# Fitting a nanobody to a charged patch on an Rrf2 family regulator

How does a binder grip a surface where acidic and basic side chains lie close together? A charge that suits one neighbor may repel the next, and any polar group buried at the interface needs a partner to replace the water it loses. A patch of helices and loops on a BadM/Rrf2 family transcriptional regulator from Bosea poses this problem.

Target sequence: MRLTQFSEYALRLLIFAAAHPDRLVTVEEAATAYDISRTHLMKVANLLVRQDFLRGVRGRSGGLALARPAGEISLGALIRATEPAFAVMECFGEAQGRSLMSLERWRAIQSEAMAAYLAELDRHSLCDLAADPERFGIGQPAA

Starting nanobody (VHH): EVQLVESGGGVVQPGGSLRLSCVASRIDVEYSIMAWYRQTPGNQRDWLATIKPDGGTDYADSVKGRFTVSRDNAKNTVYLQMNSLRPEDTALYYCRDSNYGYWGQGTLVTVSS

A model of the two together, with the target as the first chain:
Amino acid sequence: MRLTQFSEYALRLLIFAAAHPDRLVTVEEAATAYDISRTHLMKVANLLVRQDFLRGVRGRSGGLALARPAGEISLGALIRATEPAFAVMECFGEAQGRSLMSLERWRAIQSEAMAAYLAELDRHSLCDLAADPERFGIGQPAA
Amino acid sequence: EVQLVESGGGVVQPGGSLRLSCVASRIDVEYSIMAWYRQTPGNQRDWLATIKPDGGTDYADSVKGRFTVSRDNAKNTVYLQMNSLRPEDTALYYCRDSNYGYWGQGTLVTVSS
């Protein structure tokens, strides 16, 4: 399964913010660091603020920070927010169609598969993606 | 619909201890990222602690060493053990499911002489 470019940019922006825990980051610097469209990344940032993954700070020295610790930012929650088709499929798997085969059963199977995919992501947080866990200020799991 | 119900709050003297409970329904705390927050009047909710499905925990610096988050999967309950309580720990304490963003109603903890 391949995520949309929007979801990939959302992950990159969140990781960028998580890697700079002691300061605010800007869309401009993230766009430069990843060599991606500032306009596209601004749309991503706006959604992430609206969905409470990032916190915006206004003003001349303003910018973005994580809204919550990286260890609490659920990957399942993130993908539901950036892939709205997953949420629709998860919520209502009711079949509609004129097929001679059981389209409702096919859609139910697909809905269960998507639910299983999201359930696995729900076990993980943004900090699980860190190349250097200590940079994100993440504690080690109990042994 | 998911419900989170906190309990165990009350009045305690400085230096005392309390254990908060959060009973969840319609989600499985074993497979969820669960967190505790607190809120004082006029302020935003402050994150305190997180427990992940793999058992990993993390704490805010202000409570590290004094508070311990844990869970009982059989009772579908998350706990916050609060020791060495201080007057500044007085707040409304909330349980949160991080996967869907559900909040409990909160339980009040008052630390005063």
């Amino acid at each position: 399964m391949r995520l949309t470019q929007f979801s990939e940019y959302a992950l990159r922006l969140l990781i960028f913010a998580a890697a700079h825990p002691d300061r605010l980051v800007t869309v401009e610097e993230a766009a430069t660091a990843y060599d991606i469209s500032r306009t596209h990344l601004m749309k991503v940032a706006n959604l992430l603020v609206r969905q409470d993954f990032l916190r915006g700070v206004r003003g001349r020295s303003g910018g973005l920070a994580l809204a919550r610790p990286a260890g609490e930012i659920s990957l399942g929650a993130l993908i539901r927010a950036t892939e709205p088709a997953f949420a629709v499929m998860e919520c209502f798997g009711e079949a509609q169609g004129r097929s001679l085969m059981s389209l409702e059963r096919w859609r139910a199977i697909q809905s269960e598969a998507m639910a299983a995919y999201l359930a696995e992501l729900d076990r993980h947080s943004l900090c699980d993606l860190a190349a250097d866990p200590e940079r994100f200020g993440i504690g080690q799991p109990a042994a | 619909e998911v419900q989170l119900v906190e309990s165990g709050g009350g009045v305690v003297q400085p230096g005392g201890s309390l254990r908060l409970s959060c009973v969840a329904s319609r989600i499985d705390v074993e497979y969820s990222i669960m967190a505790w927050y607190r809120q004082t009047p006029g302020n935003q909710r402050d994150w305190l602690a997180t427990i992940k499905p793999d058992g990993g925990t993390d704490y805010a610096d202000s409570v590290k060493g004094r508070f311990t988050v844990s869970r009982d999967n059989a009772k579908n309950t998350v706990y916050l053990q609060m020791n060495s309580l201080r007057p500044e720990d007085t707040a409304l304490y909330y349980c949160r499911d991080s996967n869907y963003g559900y909040w409990g109603q909160g339980t009040l903890v008052t630390v005063s002489s």

The structures and binding effects here all come from a prediction model, so they are presumably reasonable guesses, and none has been measured. Numbering is sequential along each chain.

The target's E72 meets the binder's I33, A35, Y37, T50, R96 and S98. The binder's CDR2 faces target R123 and D128, while its CDR3 reaches target S74, R80 and D122. Each step makes one swap in the running best, initially the starting nanobody.

## The three CDR loops

Step 1. What does N99K do in CDR3?

Prediction: It ranks about the same and is not kept. Asparagine hydrogen-bonds to the target's S74 and the backbone of its D122. Lysine instead forms a salt bridge with D122, but sits near the positive target R80, which loses its hydrogen bond to binder Y100. Gains and losses appear to cancel.

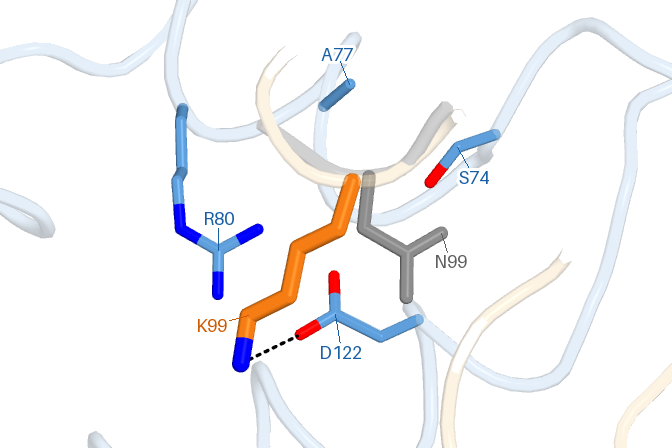
N99K near target S74, R80 and D122, with the old side chain gray, the new one orange and target residues blue. Here and below, any dashes link polar atoms that lie close in one sampled model; the text follows the consensus of the predictions, so the two can differ.

Step 2. How does I33T fare in CDR1?

Prediction: Predicted affinity decreases sharply. Isoleucine rests against the target's E72, S74 and S125; with threonine, the model cannot place the binder reliably. A smaller, more polar side chain may leave that space poorly filled.

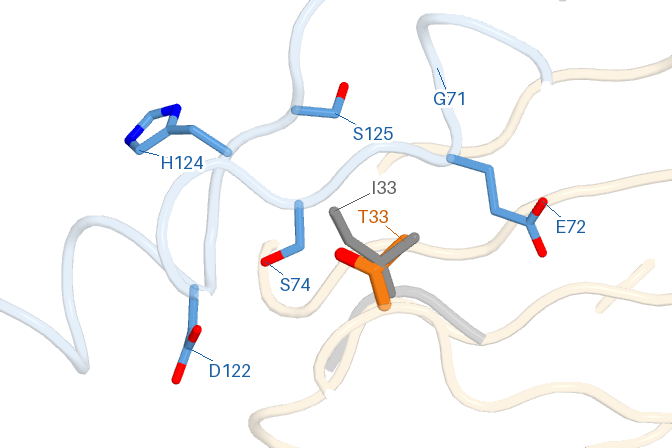
I33T with target E72, S74 and S125.

Step 3. What follows from P53R in CDR2?

Prediction: The variant is a far poorer predicted binder. Proline lies against the target's R123, and no convincing complex emerges with arginine. The swap brings like charges together and frees a constrained backbone, either of which could hurt.

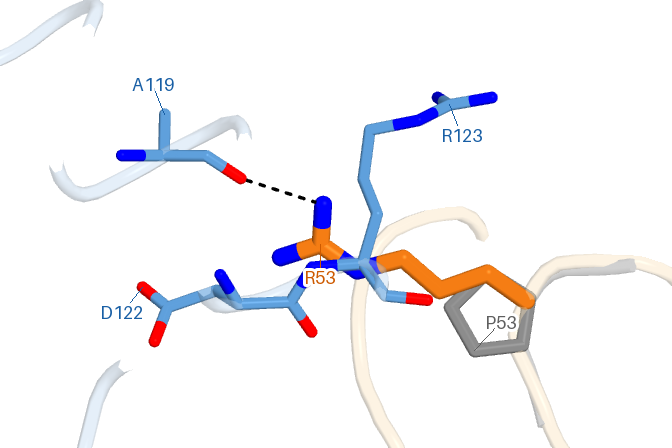
P53R with target D122 and R123.

Step 4. How does N99T compare?

Prediction: It ranks far worse. Asparagine's bonds to target S74 and D122 give way to an uncertain binding mode. Threonine can also hydrogen-bond, but it is shorter and branches next to the backbone, so polarity alone seems insufficient.

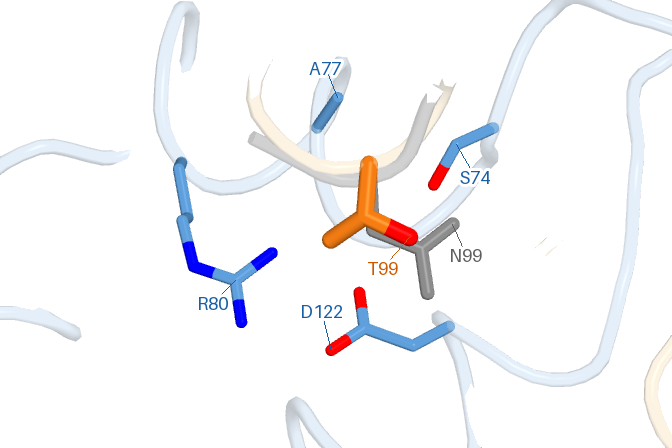
N99T with target S74, R80 and D122.

Step 5. What about P53K?

Prediction: Lysine is predicted to diminish binding greatly. As with arginine, a flexible positive chain replaces the ring beside target R123, and the binder finds no dependable placement. Charge and loop shape both remain possible causes.

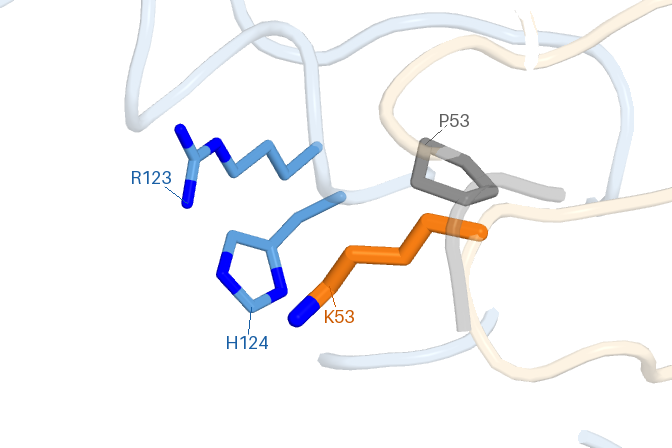
P53K with target R123 and H124.

Step 6. Where does N99I leave the design?

Prediction: It is predicted to bind much more weakly, and its position on the target is unresolved. Isoleucine's side chain cannot make asparagine's hydrogen bonds. It also shares threonine's early branch, whereas the tolerated lysine is unbranched and can reach target D122.

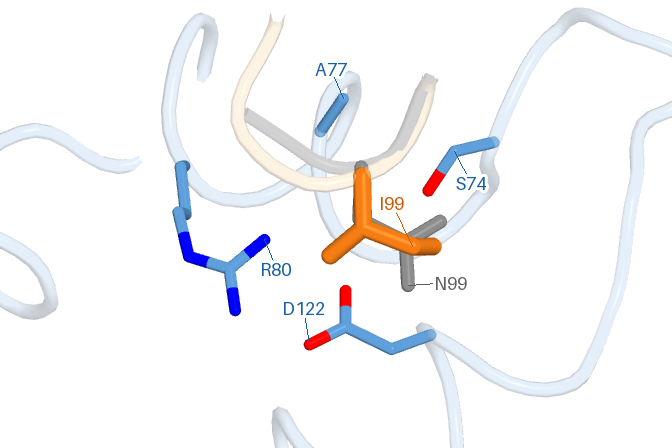
N99I, laid onto the earlier design's pose, with target S74, R80 and D122.

## CDR2 near target G71 and D128

Step 7. What is the effect of K52R?

Prediction: It is predicted to boost binding and becomes the running best. Lysine forms a salt bridge with the target's D128. Arginine gives that up, hydrogen-bonds to the backbone of target G71, and lies against G71 and C127. The charge is unchanged, so the gain probably comes from the reach and shape of its flat guanidinium group.

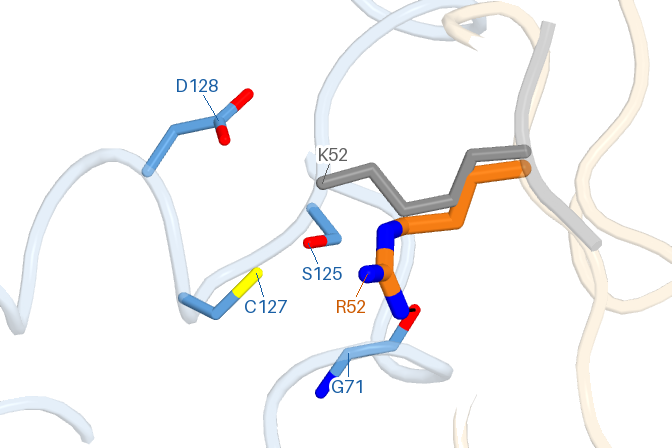
K52R with target G71, C127 and D128.

Step 8. With arginine in place, what does R52L do?

Prediction: The design ranks far worse. Leucine only grazes target G71 and has no side-chain donor for its backbone. A new hydrogen bond between binder Y100 and target E90 evidently does not compensate.

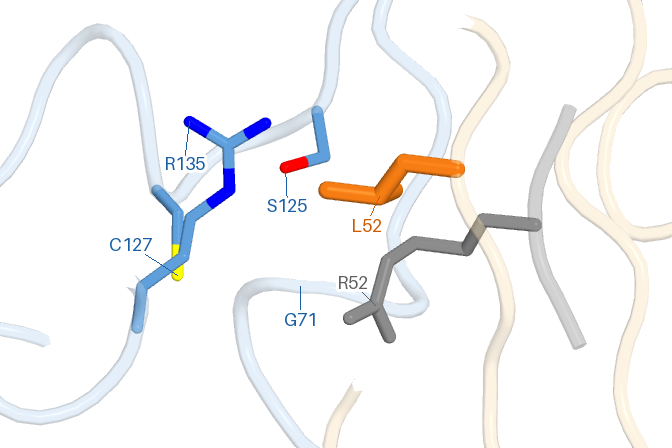
R52L with target G71 and C127.

## The loops around target R123 and E72

Step 9. How does Y31G in CDR1 turn out?

Prediction: Predicted affinity increases, and the swap joins K52R in the running best. Tyrosine leans on the target's R123, while glycine just brushes D122 and R123. The contacts do not explain the gain; perhaps removing the ring relieves crowding or lets the loop relax.

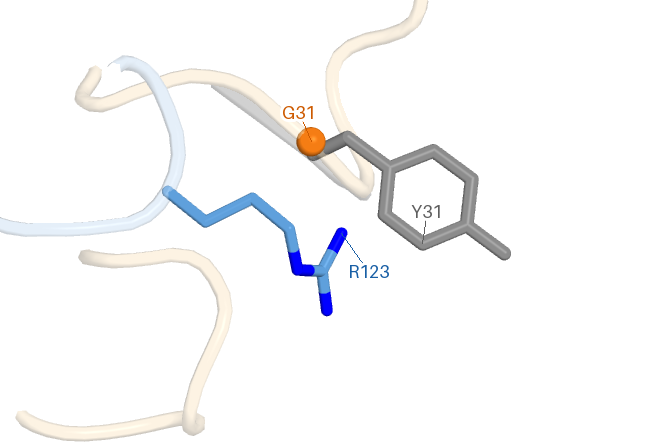
Y31G with target R123.

Step 10. What happens with I33V?

Prediction: Valine makes a much poorer predicted binder. It still meets target E72 but loses S74 and S125, and binder R52 loses its bond to target G71. Valine is nonpolar and just one carbon smaller than isoleucine, which suggests that exact fit matters here.

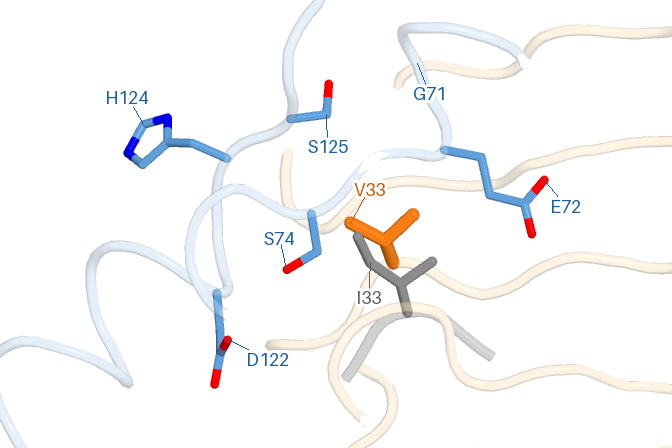
I33V with target E72, S74 and S125.

Step 11. How does S98H in CDR3 rank?

Prediction: It ranks far worse. Serine sits against the target's E72 and hydrogen-bonds to it; with histidine, no trustworthy arrangement is found. The ring may be too large for the busy space around that glutamate.

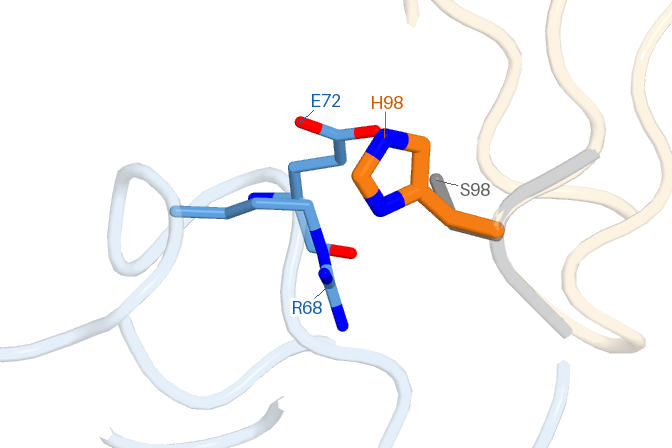
S98H, laid onto the earlier design's pose, with target R68 and E72.

Step 12. What does P53D bring?

Prediction: Predicted affinity decreases steeply. Aspartate keeps the contact with target R123 and adds a salt bridge, yet binder R52 loses its hydrogen bond to target G71. Both signs of charge have now fared badly, so proline's value may lie in shaping the loop.

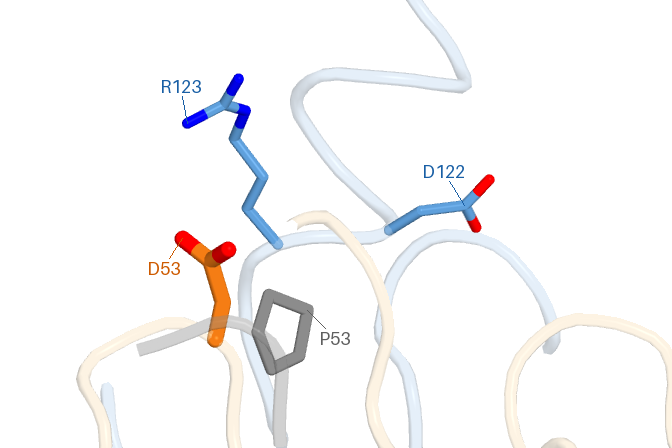
P53D with target D122 and R123.

Step 13. And I33R?

Prediction: It is predicted to bind far more weakly. Arginine keeps target E72 but loses S74 and S125. It bonds to the backbone of target G71, while binder R52 no longer does. Binder A35 and T50 stop nestling against E72, although T50 gains a hydrogen bond to it. The long chain seems to disturb its neighbors.

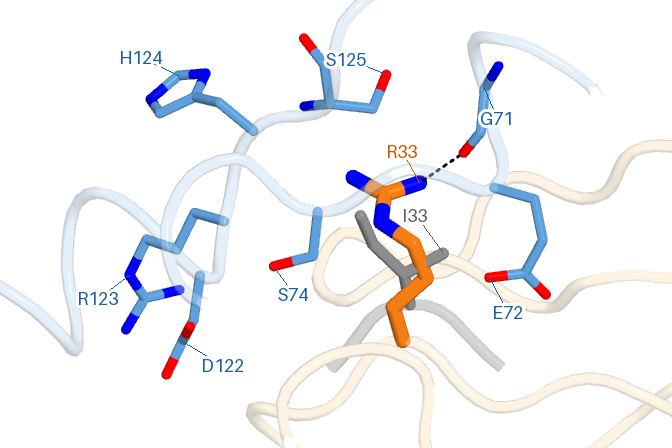
I33R with target G71, E72, S74 and S125.

## Position 52 and the target backbone

Step 14. What comes of R52S?

Prediction: Serine is a poorer predicted binder, though the drop is moderate. Arginine's hold on target G71 disappears, and serine makes no lasting contact with the target, probably because it is too short. Binder Y100 again gains a bond to target E90, without offsetting the loss.

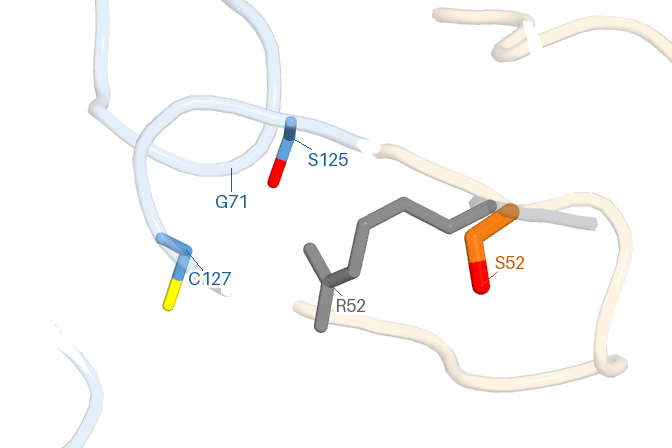
R52S with target G71 and C127.

Step 15. How does R52I do?

Prediction: It is predicted to diminish binding severely. Isoleucine scarcely reaches target G71 and cannot replace arginine's hydrogen bond. Like leucine, it costs more than serine did, suggesting that nonpolar bulk is worse here than a small polar group.

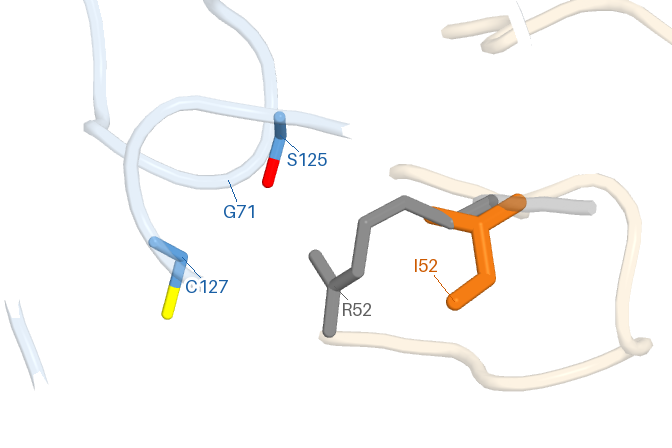
R52I with target G71 and C127.

## What the target wants

The best design overall carries Y31G/K52R. It ranks far better than the start, and its modelled interface is moderately confident.

Final sequence: EVQLVESGGGVVQPGGSLRLSCVASRIDVEGSIMAWYRQTPGNQRDWLATIRPDGGTDYADSVKGRFTVSRDNAKNTVYLQMNSLRPEDTALYYCRDSNYGYWGQGTLVTVSS

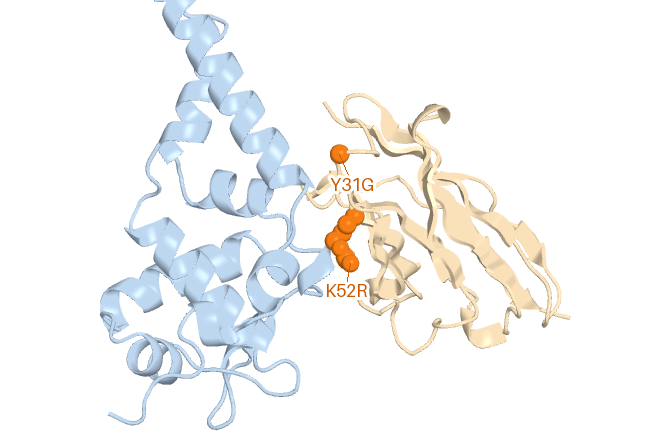
The whole final complex, with the target pale blue, the binder pale orange and side chains that differ from the start as orange spheres.

The predictions favor a close fit around target E72. Binder R96 supplies a salt bridge, Y37 and S98 supply hydrogen bonds, and I33, A35 and T50 fill the surrounding space. Position 33 does best with isoleucine and position 98 with a small serine. Binder W47 rests on target P69 and Y100 bonds to target R80, though these two were never varied.

In CDR2, the predictions favor arginine at 52, reaching the backbone of target G71, and proline at 53, against target R123. Elsewhere, glycine is preferred to tyrosine at 31, and position 99 suits asparagine or lysine, each able to engage target D122.

The changes to avoid are smaller or charged side chains at 33, short or nonpolar ones at 52, charges at 53, a bulky ring at 98, and branching next to the backbone at 99. On this charged surface, an added salt bridge does not by itself improve predicted binding; the fit of the neighboring residues appears to matter more.